# Mutating a nanobody against transcription elongation factor GreA

Target, GreA from Eubacteriales: MADKKKYDFTSEGINKLKEELDRRKGTERTEIANRIKEARSFGDLSENSEYDDAKEAQALNEAKIVELEDLLKNANVIEEHEISKHVIGLGSKVTLEDIKSGEQEEFTLVSQKEEDIFSNKISTESPVGVAIMGKKKGDKVTVSTPVGLIKYTVIKIG

Starting nanobody: QVQLQESGGGLVQAGGSLRLSCAASGNIPSDNSMGWYRQAPGKERELVAGILTSDLANYADSVKGRFTISRDNAKNTVYLQMNSLKPEDTAVYYCAVLNPLPLTSGRPFAYWGQGTQVTVSS

The two are predicted to dock like this:
């Protein structure tokens, strides 16, 4: 029995991959197919650069589809009920307080591939993620940053 | 001490392209997240792109699909390729070394450059 390689994802992370895959298999594929059809309708020689561009776009889109399908096939979804509200781990929603400033920051701890600073999704492998993994409410952590050490208190999990 | 110097800004017609470069002093290790932010006249600074320590790139919704951030560690340089430019992209663009929680922290940037002006005419 061969063990399959798995990539851990949150439920939201899986949904994002499915949405991207659906877009690439649906509208993107159809748009590219139409470009190829139109390029060929003007005759084989007169529109070769347009045809070549469309074929290149096709190849890139199909390669990305294969990649996404592989990720989804090998994904291990961390279910919401598996996320502890007492100990910080993958999928935890965490609120930290900067001890110096008193500012509080709320984010979700995700896999490295799901990291998105614009959506407050921070990697388990980031400096913050490494420092808080396994911590509990009330714990203090120190994070090494380009400007030095920043100290946080874990205010809330969940 | 880190010093960052941006270049590549200028005047361009809507729909055009520009490539910004950020030359860093030789001591920025590849394990720092880098980003580009911009400030339009009368507006707050906003982060538009980040390249994370994993080399994963993140983008603000307003530039997604049009801008691409990259870096060349051998040259200690970060790039921002800006395509399909719009008048609302007009701003001074700054390269930065990011702190861990750059959008929600009171200290989003550890170091930043002097900026380069991008002007997109209609």
């Amino acid at each position: 029995m061969a063990d399959k390689k798995k990539y851990d994802f949150t439920s939201e992370g899986i949904n994002k991959l499915k949405e991207e895959l659906d877009r690439r298999k649906g509208t993107e594929r159809t748009e590219i197919a139409n470009r190829i059809k139109e390029a060929r309708s003007f005759g084989d020689l007169s529109e070769n650069s347009e045809y070549d561009d469309a074929k290149e776009a096709q190849a890139l889109n199909e390669a990305k589809i294969v990649e996404l399908e592989d990720l989804l096939k090998n994904a291990n979804v961390i279910e919401e009920h598996e996320i502890s509200k007492h100990v910080i781990g993958l999928g935890s929603k965490v609120t930290l307080e900067d001890i110096k400033s008193g500012e509080q920051e709320e984010f979700t701890l995700v896999s490295q591939k799901e990291e998105d600073i614009f959506s407050n999704k921070i990697s388990t492998e980031s400096p913050v993620g490494v420092a808080i993994m396994g911590k509990k409410k009330g714990d203090k952590v120190t994070v090494s940053t380009p400007v030095g050490l920043i100290k946080y208190t874990v205010i809330k999990i969940g | 001490q880190v010093q960052l110097q941006e270049s590549g800004g200028g005047l361009v017609q809507a729909g055009g392209s520009l490539r910004l470069s950020c030359a860093a002093s030789g001591n920025i290790p590849s394990d720092n997240s880098m980003g580009w932010y911009r400030q339009a006249p009368g507006k707050e600074r906003e982060l538009v792109a980040g390249i994370l320590t994993s080399d994963l790139a993140n983008y603000a919704d307003s530039v997604k699909g049009r801008f691409t951030i990259s870096r060349d560690n051998a040259k200690n340089t970060v790039y921002l390729q800006m395509n399909s430019l719009k008048p609302e992209d007009t701003a001074v663009y700054y390269c930065a070394v990011l702190n861990p929680l750059p959008l929600t922290s009171g200290r989003p940037f550890a170091y930043w450059g002097q900026g380069t002006q991008v002007t997109v005419s209609s």

The site on GreA includes a loop stretch from Glu115 to Phe118, strand residues Glu103, Glu105, Phe107 and Ile122, helical Gln112 and Val128, and a loop around Pro146. It mixes acidic and hydrophobic side chains.

Every structure here, and every gain or loss in binding, is computed rather than measured. Each design is compared with the parent, the best design so far, and its mutations carry forward only if it becomes the parent. Numbering is sequential along each chain, without an antibody scheme. Residues are the nanobody's unless introduced as GreA's.

## p.Asn58Met/p.Leu98Met

Q: In CDR2, Asn58 hydrogen-bonds to the backbone of GreA's Glu115 and Ile117. In CDR3, Leu98 grazes GreA's Ile117 and Pro146. Claim: this variant is predicted to bind better than the parent. Agree or disagree?

A: Disagree; predicted binding is far worse. No reliable pose emerges. Methionine lacks the amide behind those hydrogen bonds, a plausible cause, though Leu98 changes too.

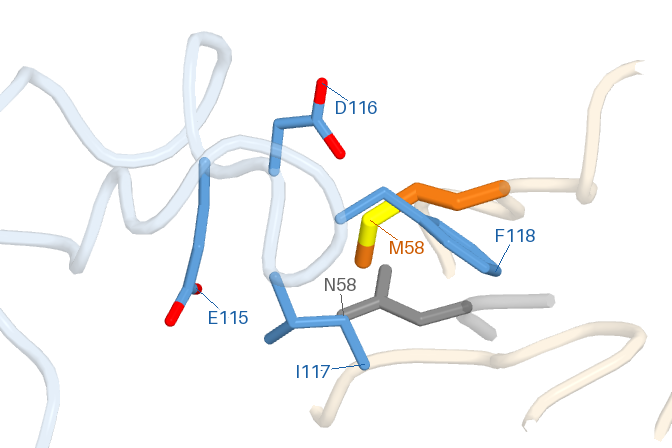
Close-up of p.Asn58Met with GreA's Glu115 to Phe118, showing the old side chain in gray, the new in orange and target residues in blue. In every panel, a dashed line is a polar contact in that particular model; a bond that most other predictions lack is treated as absent in the text.

## p.Ser54Glu/p.Leu101Asn/p.Arg107Asn

Q: Ser54 in CDR2 touches GreA's Gln112. In CDR3, Leu101 packs against GreA's Glu105, Phe107 and Ile122, while Arg107 skims GreA's Val147. In your view, do these mutations improve predicted binding?

A: No, they make it much worse, and the nanobody's placement is uncertain. Polar asparagine at 101 probably suits the hydrophobic patch poorly.

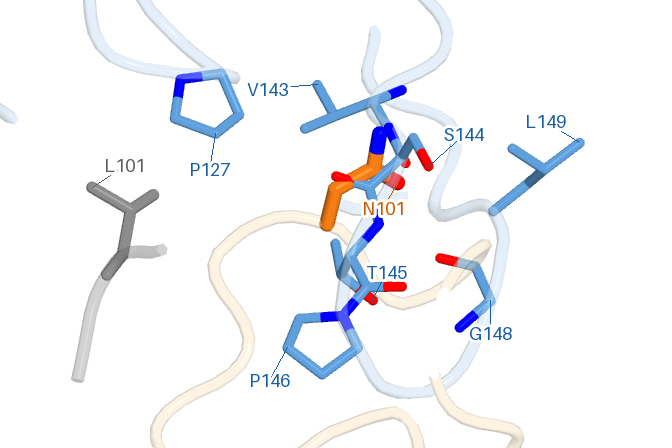
p.Leu101Asn laid onto the parent's pose, with GreA's Pro127, Val143 to Pro146, Gly148 and Leu149.

## p.Ser105Glu/p.Gly106Leu

Q: In CDR3, the backbones of Ser105 and Gly106 hydrogen-bond to GreA's Glu105 and Glu103, respectively. Suppose both mutations were present. Would the modelled binder be poorer?

A: Yes, far poorer. Neither new residue holds a steady contact, and Leu103 leaves GreA's Phe118. Added negative charge and bulk likely fit badly beside this acidic strand.

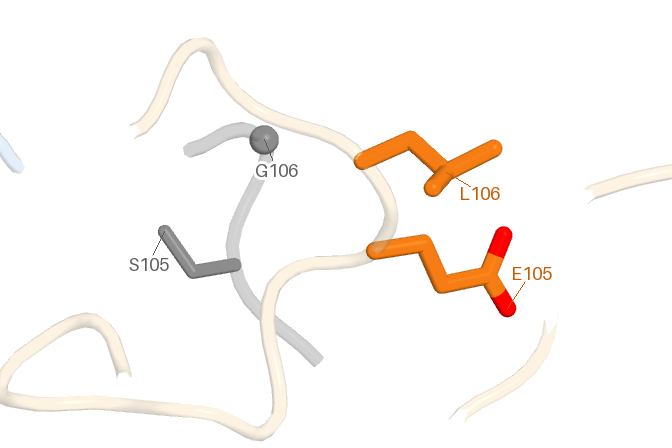
p.Gly106Leu/p.Ser105Glu, with the parent laid onto the new pose and no target residues drawn.

## p.Leu101Ala/p.Arg107Glu

Q: Leu101 sits against GreA's Glu105, Phe107 and Ile122; Arg107 brushes GreA's Val147. After these mutations, how well is the nanobody expected to bind?

A: Probably much less well. The pose shifts, Ala101 touches only GreA's Tyr152, and Glu107 has no lasting contact. Alanine seems too small for the patch, although the charge reversal may contribute.

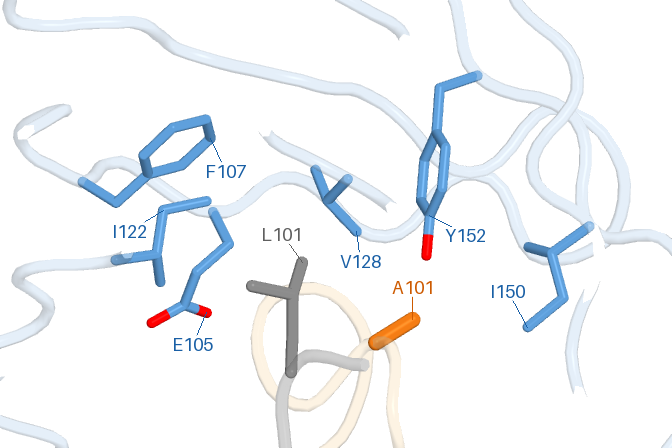
p.Leu101Ala with GreA's Glu105, Phe107, Ile122, Val128 and Tyr152.

## p.Leu103Met/p.Thr104Ser/p.Gly106Ser

Q: In CDR3, Leu103 rests on GreA's Phe118, Thr104 hydrogen-bonds to GreA's Glu105, and the Gly106 backbone to GreA's Glu103. Claim: this variant is the better predicted binder. Agree or disagree?

A: Agree, it is predicted to bind better and becomes the parent. Ser104 keeps the hydrogen bond, Ser106 packs against GreA's Glu103, and Met103 only grazes GreA's Phe118. Leu101 now also reaches GreA's Val128 and Tyr152. Small hydroxyl side chains may settle the loop along the acidic strand, but no single mutation can be credited.

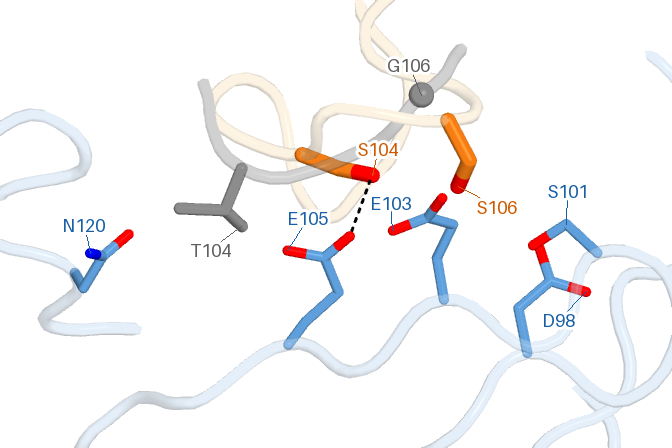
p.Gly106Ser/p.Thr104Ser with GreA's Asp98, Ser101, Glu103, Glu105 and Asn120.

## p.Leu56Trp/p.Ser105Asn

Q: Leu56 in CDR2 lies against GreA's Glu115, and Ser105 now hydrogen-bonds to GreA's Glu103. Would you expect this pair to make the nanobody stick better?

A: No, computed binding is far worse. Trp56 touches GreA's Lys113 and hydrogen-bonds to the backbone of GreA's Glu115. However, Asn105 loses its hydrogen bond, and framework Leu47 leaves GreA's Ile117. These losses may outweigh the gains.

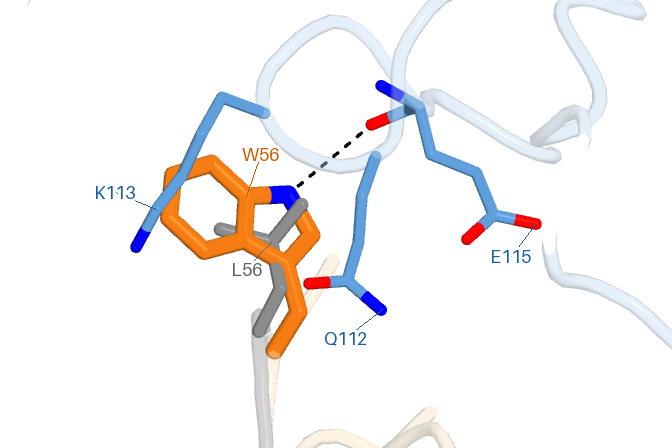
p.Leu56Trp with GreA's Gln112, Lys113 and Glu115.

## p.Ser54Phe/p.Ser106Ala

Q: Ser54 touches GreA's Gln112, and Ser106 GreA's Glu103. With both mutations present, would predicted binding be poorer?

A: Yes, poorer. Phe54 finds no new partner, and Ala106 scarcely reaches GreA's Glu103. Removing a hydroxyl beside that carboxylate may be the cost.

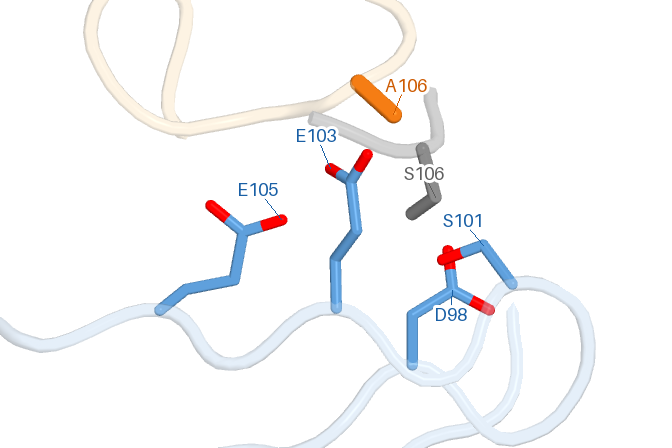
p.Ser106Ala with GreA's Asp98, Ser101, Glu103 and Glu105.

## p.Asn58His/p.Ser104Ile/p.Arg107Glu

Q: Asn58 hydrogen-bonds to GreA's loop backbone and Ser104 to GreA's Glu105. In this parent, Arg107 forms a salt bridge with GreA's Asp98. After these mutations, how well does the modelled nanobody bind?

A: Probably far less well, with no dependable pose. Each mutation alters a polar interaction, so any could be responsible.

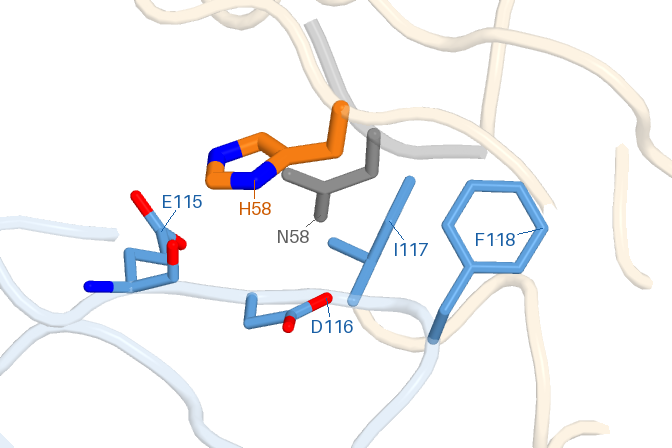
p.Asn58His with GreA's Glu115 to Phe118.

## p.Asn32Ile/p.Leu101Phe

Q: Asn32 in CDR1 touches GreA's Pro146. Leu101 nestles among GreA's Glu105, Phe107, Ile122, Val128 and Tyr152. Claim: this variant beats the parent in predicted binding. Agree or disagree?

A: Agree, predicted binding improves, and this is the new parent. Phe101 keeps those neighbours except GreA's Tyr152, while Ile32 only brushes GreA's Pro146. Asn99 gains contact with GreA's Val147, and Ser105 loses its hydrogen bond. The aromatic ring may fill the patch better, though the contacts alone do not explain the gain or separate the mutations.

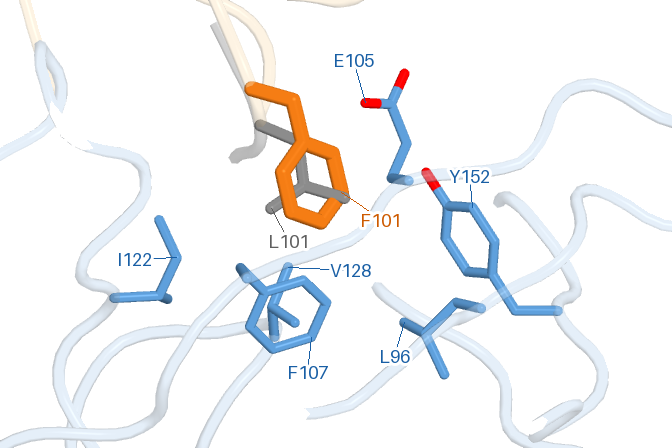
p.Leu101Phe with GreA's Leu96, Glu105, Phe107, Ile122, Val128 and Tyr152.

## p.Met103Lys/p.Ser105Lys/p.Arg107Tyr

Q: In this parent, Met103 packs against GreA's Phe118, Ser105 skims the acidic strand, and Arg107 has no stable partner. Do you think these mutations improve computed binding?

A: No, they make it worse. The Lys105 backbone hydrogen-bonds to GreA's Glu103 and Tyr107 meets GreA's Ile150, but Lys103 hardly touches GreA's Phe118. A charge probably suits that hydrophobic spot poorly, and neither lysine forms a salt bridge.

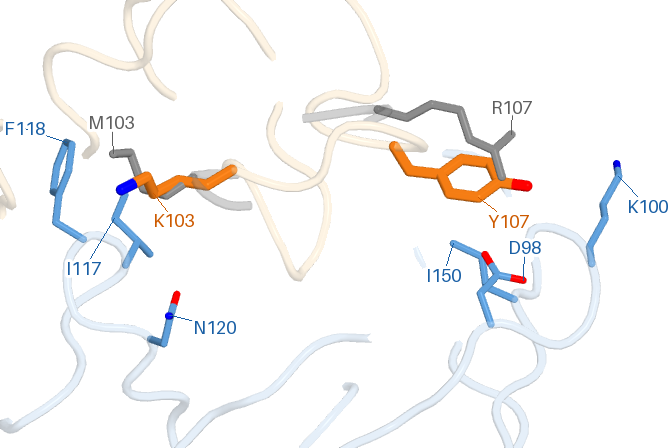
p.Met103Lys/p.Arg107Tyr with GreA's Asp98, Lys100, Ile117, Phe118, Asn120 and Ile150.

## p.Phe101Arg/p.Ser104Leu/p.Ser105Arg

Q: Phe101 covers the hydrophobic patch, Ser104 hydrogen-bonds to GreA's Glu105, and Ser105 lightly touches the same strand. Suppose all three mutations were present. Is a poorer binder predicted?

A: Yes, a much poorer one. In a shifted pose, Arg101 forms a salt bridge with GreA's Asp98, and Arg105 with GreA's Glu115. These apparently cannot repay the lost aromatic packing and the hydrogen bond that Leu104 cannot make.

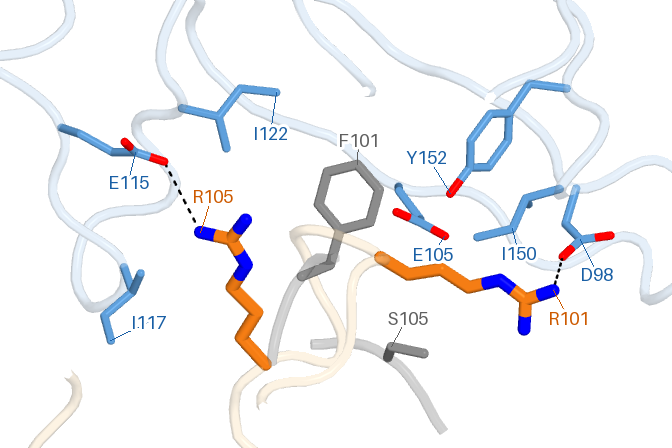
p.Phe101Arg/p.Ser105Arg with GreA's Asp98, Glu105, Glu115, Ile117, Ile122 and Ile150.

## p.Leu52Tyr/p.Phe101Lys

Q: Leu52 in CDR2 contacts GreA's Glu115 and Ile117; Phe101 contacts GreA's Glu105, Phe107, Ile122 and Val128. What binding is expected after these mutations?

A: Probably far weaker binding. The pose moves, and Lys101 leaves the patch, forming a salt bridge with GreA's Glu105. Tyr52 hydrogen-bonds to the backbone of GreA's Ile117, while Asn58 loses its backbone hydrogen bonds. Both regions appear disturbed.

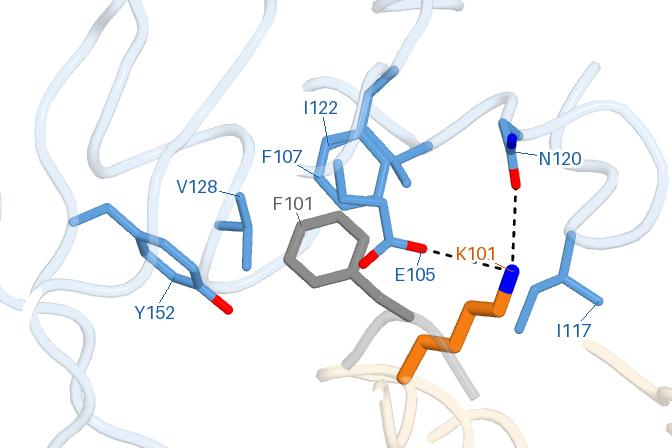
p.Phe101Lys with GreA's Glu105, Phe107, Ile117, Asn120, Ile122 and Val128.

## p.Asn58Asp/p.Asn99Ile/p.Arg107Asn

Q: Asn58 hydrogen-bonds to GreA's loop backbone and touches GreA's Asp116. Asn99 in CDR3 meets GreA's Val147, and Arg107 lacks a steady contact. Claim: this variant is predicted to bind better. Agree or disagree?

A: Disagree; it is predicted to bind far worse. The pose shifts, Ile99 meets GreA's Thr145 and Ile150, and Asn107 stays unpaired. Asp58 keeps the hydrogen bond to GreA's Ile117 but loses that to GreA's Glu115. It also sits near GreA's Asp116, so repulsion is a likely contributor.

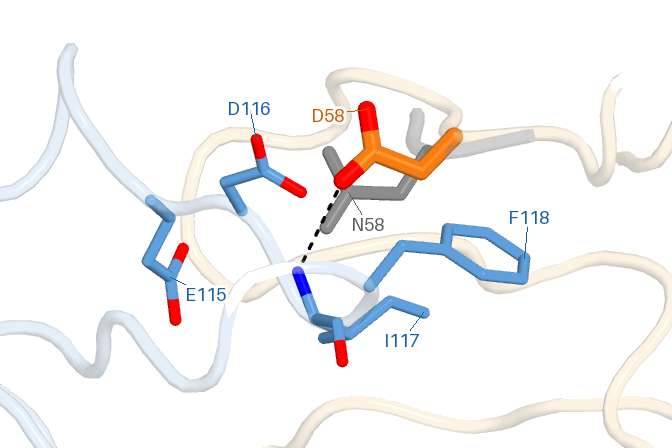
p.Asn58Asp with GreA's Glu115 to Phe118.

## p.Asn58Glu/p.Met103Phe

Q: Asn58 grips GreA's loop backbone, and Met103 leans on GreA's Phe118. In your view, does this pair strengthen predicted binding?

A: No, it weakens it greatly, and no trustworthy pose results. Glutamate is longer than asparagine and brings negative charge to an acidic loop, a plausible problem. The part played by Phe103 is unknown.

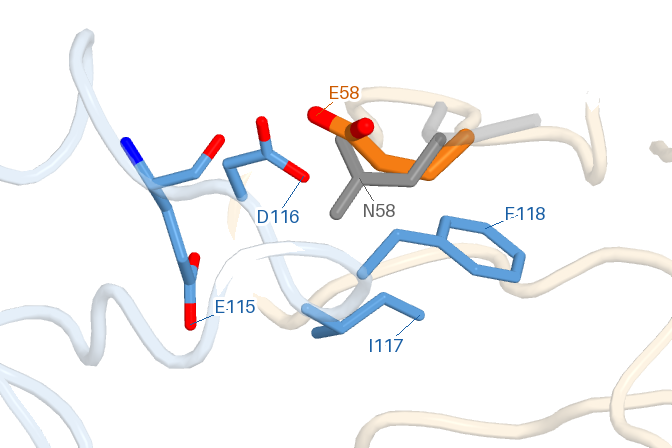
p.Asn58Glu with GreA's Glu115 to Phe118.

## p.Leu56Asn/p.Pro100Arg/p.Phe101Glu

Q: Leu56 touches GreA's Glu115, Pro100 in CDR3 rests on GreA's Val128 and Thr145, and Phe101 occupies the patch. With these mutations, would the modelled binder be poorer?

A: Yes, far poorer. In an altered pose, Asn56 hydrogen-bonds to GreA's Glu115 and Arg100 pairs with GreA's Asp98. Glu101 abandons GreA's Phe107 and Ile122, and Met103 leaves GreA's Phe118. New polar contacts again seem a poor trade for hydrophobic packing.

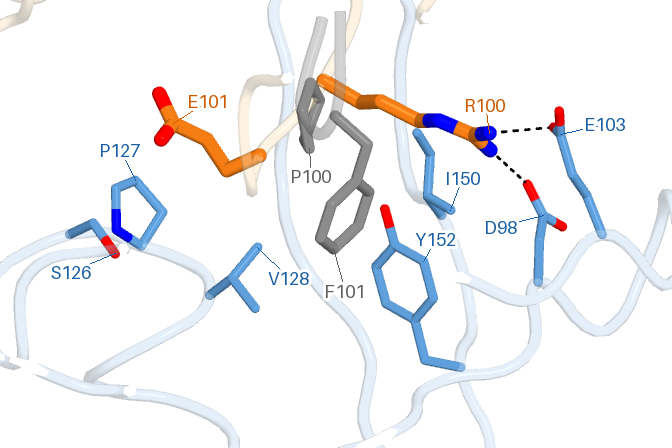
p.Phe101Glu/p.Pro100Arg, with the parent laid onto the new pose, beside GreA's Asp98, Glu103, Pro127, Val128, Ile150 and Tyr152.

## What GreA wants from a binder

The best design carries p.Asn32Ile/p.Leu101Phe/p.Leu103Met/p.Thr104Ser/p.Gly106Ser. It is predicted to bind far better than the starting nanobody, with a confidently modelled interface.

Its sequence: QVQLQESGGGLVQAGGSLRLSCAASGNIPSDISMGWYRQAPGKERELVAGILTSDLANYADSVKGRFTISRDNAKNTVYLQMNSLKPEDTAVYYCAVLNPFPMSSSRPFAYWGQGTQVTVSS

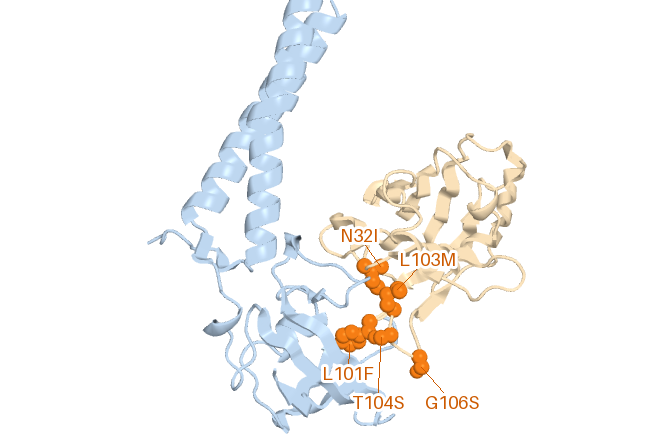
The final complex, with GreA in pale blue, the nanobody in pale orange and side chains that differ from the start as orange spheres.

Every design changes several residues, so preferences at single positions are inferences.

In CDR2, the predictions favor Asn58, a compact, neutral amide that hydrogen-bonds to the backbone of GreA's Glu115 and Ile117. Around it, Leu47, Leu52, Ala60, Pro102 and Met103 give nonpolar cover to GreA's Ile117 and Phe118.

In CDR3, they favor a large hydrophobic residue at 101, phenylalanine in the best design, against GreA's Phe107, Ile122 and Val128. Serines at 104 and 106 supply small hydroxyl side chains for GreA's Glu105 and Glu103. Val97, Asn99, Pro100 and Ala110 line GreA's loop from Thr145 to Val147.

The predictions argue against replacing Asn58, making 101 small, polar or charged, and putting bulky residues at 104 to 106. Although the site is acidic, every design that adds lysine or arginine is predicted to bind worse, even when a salt bridge forms.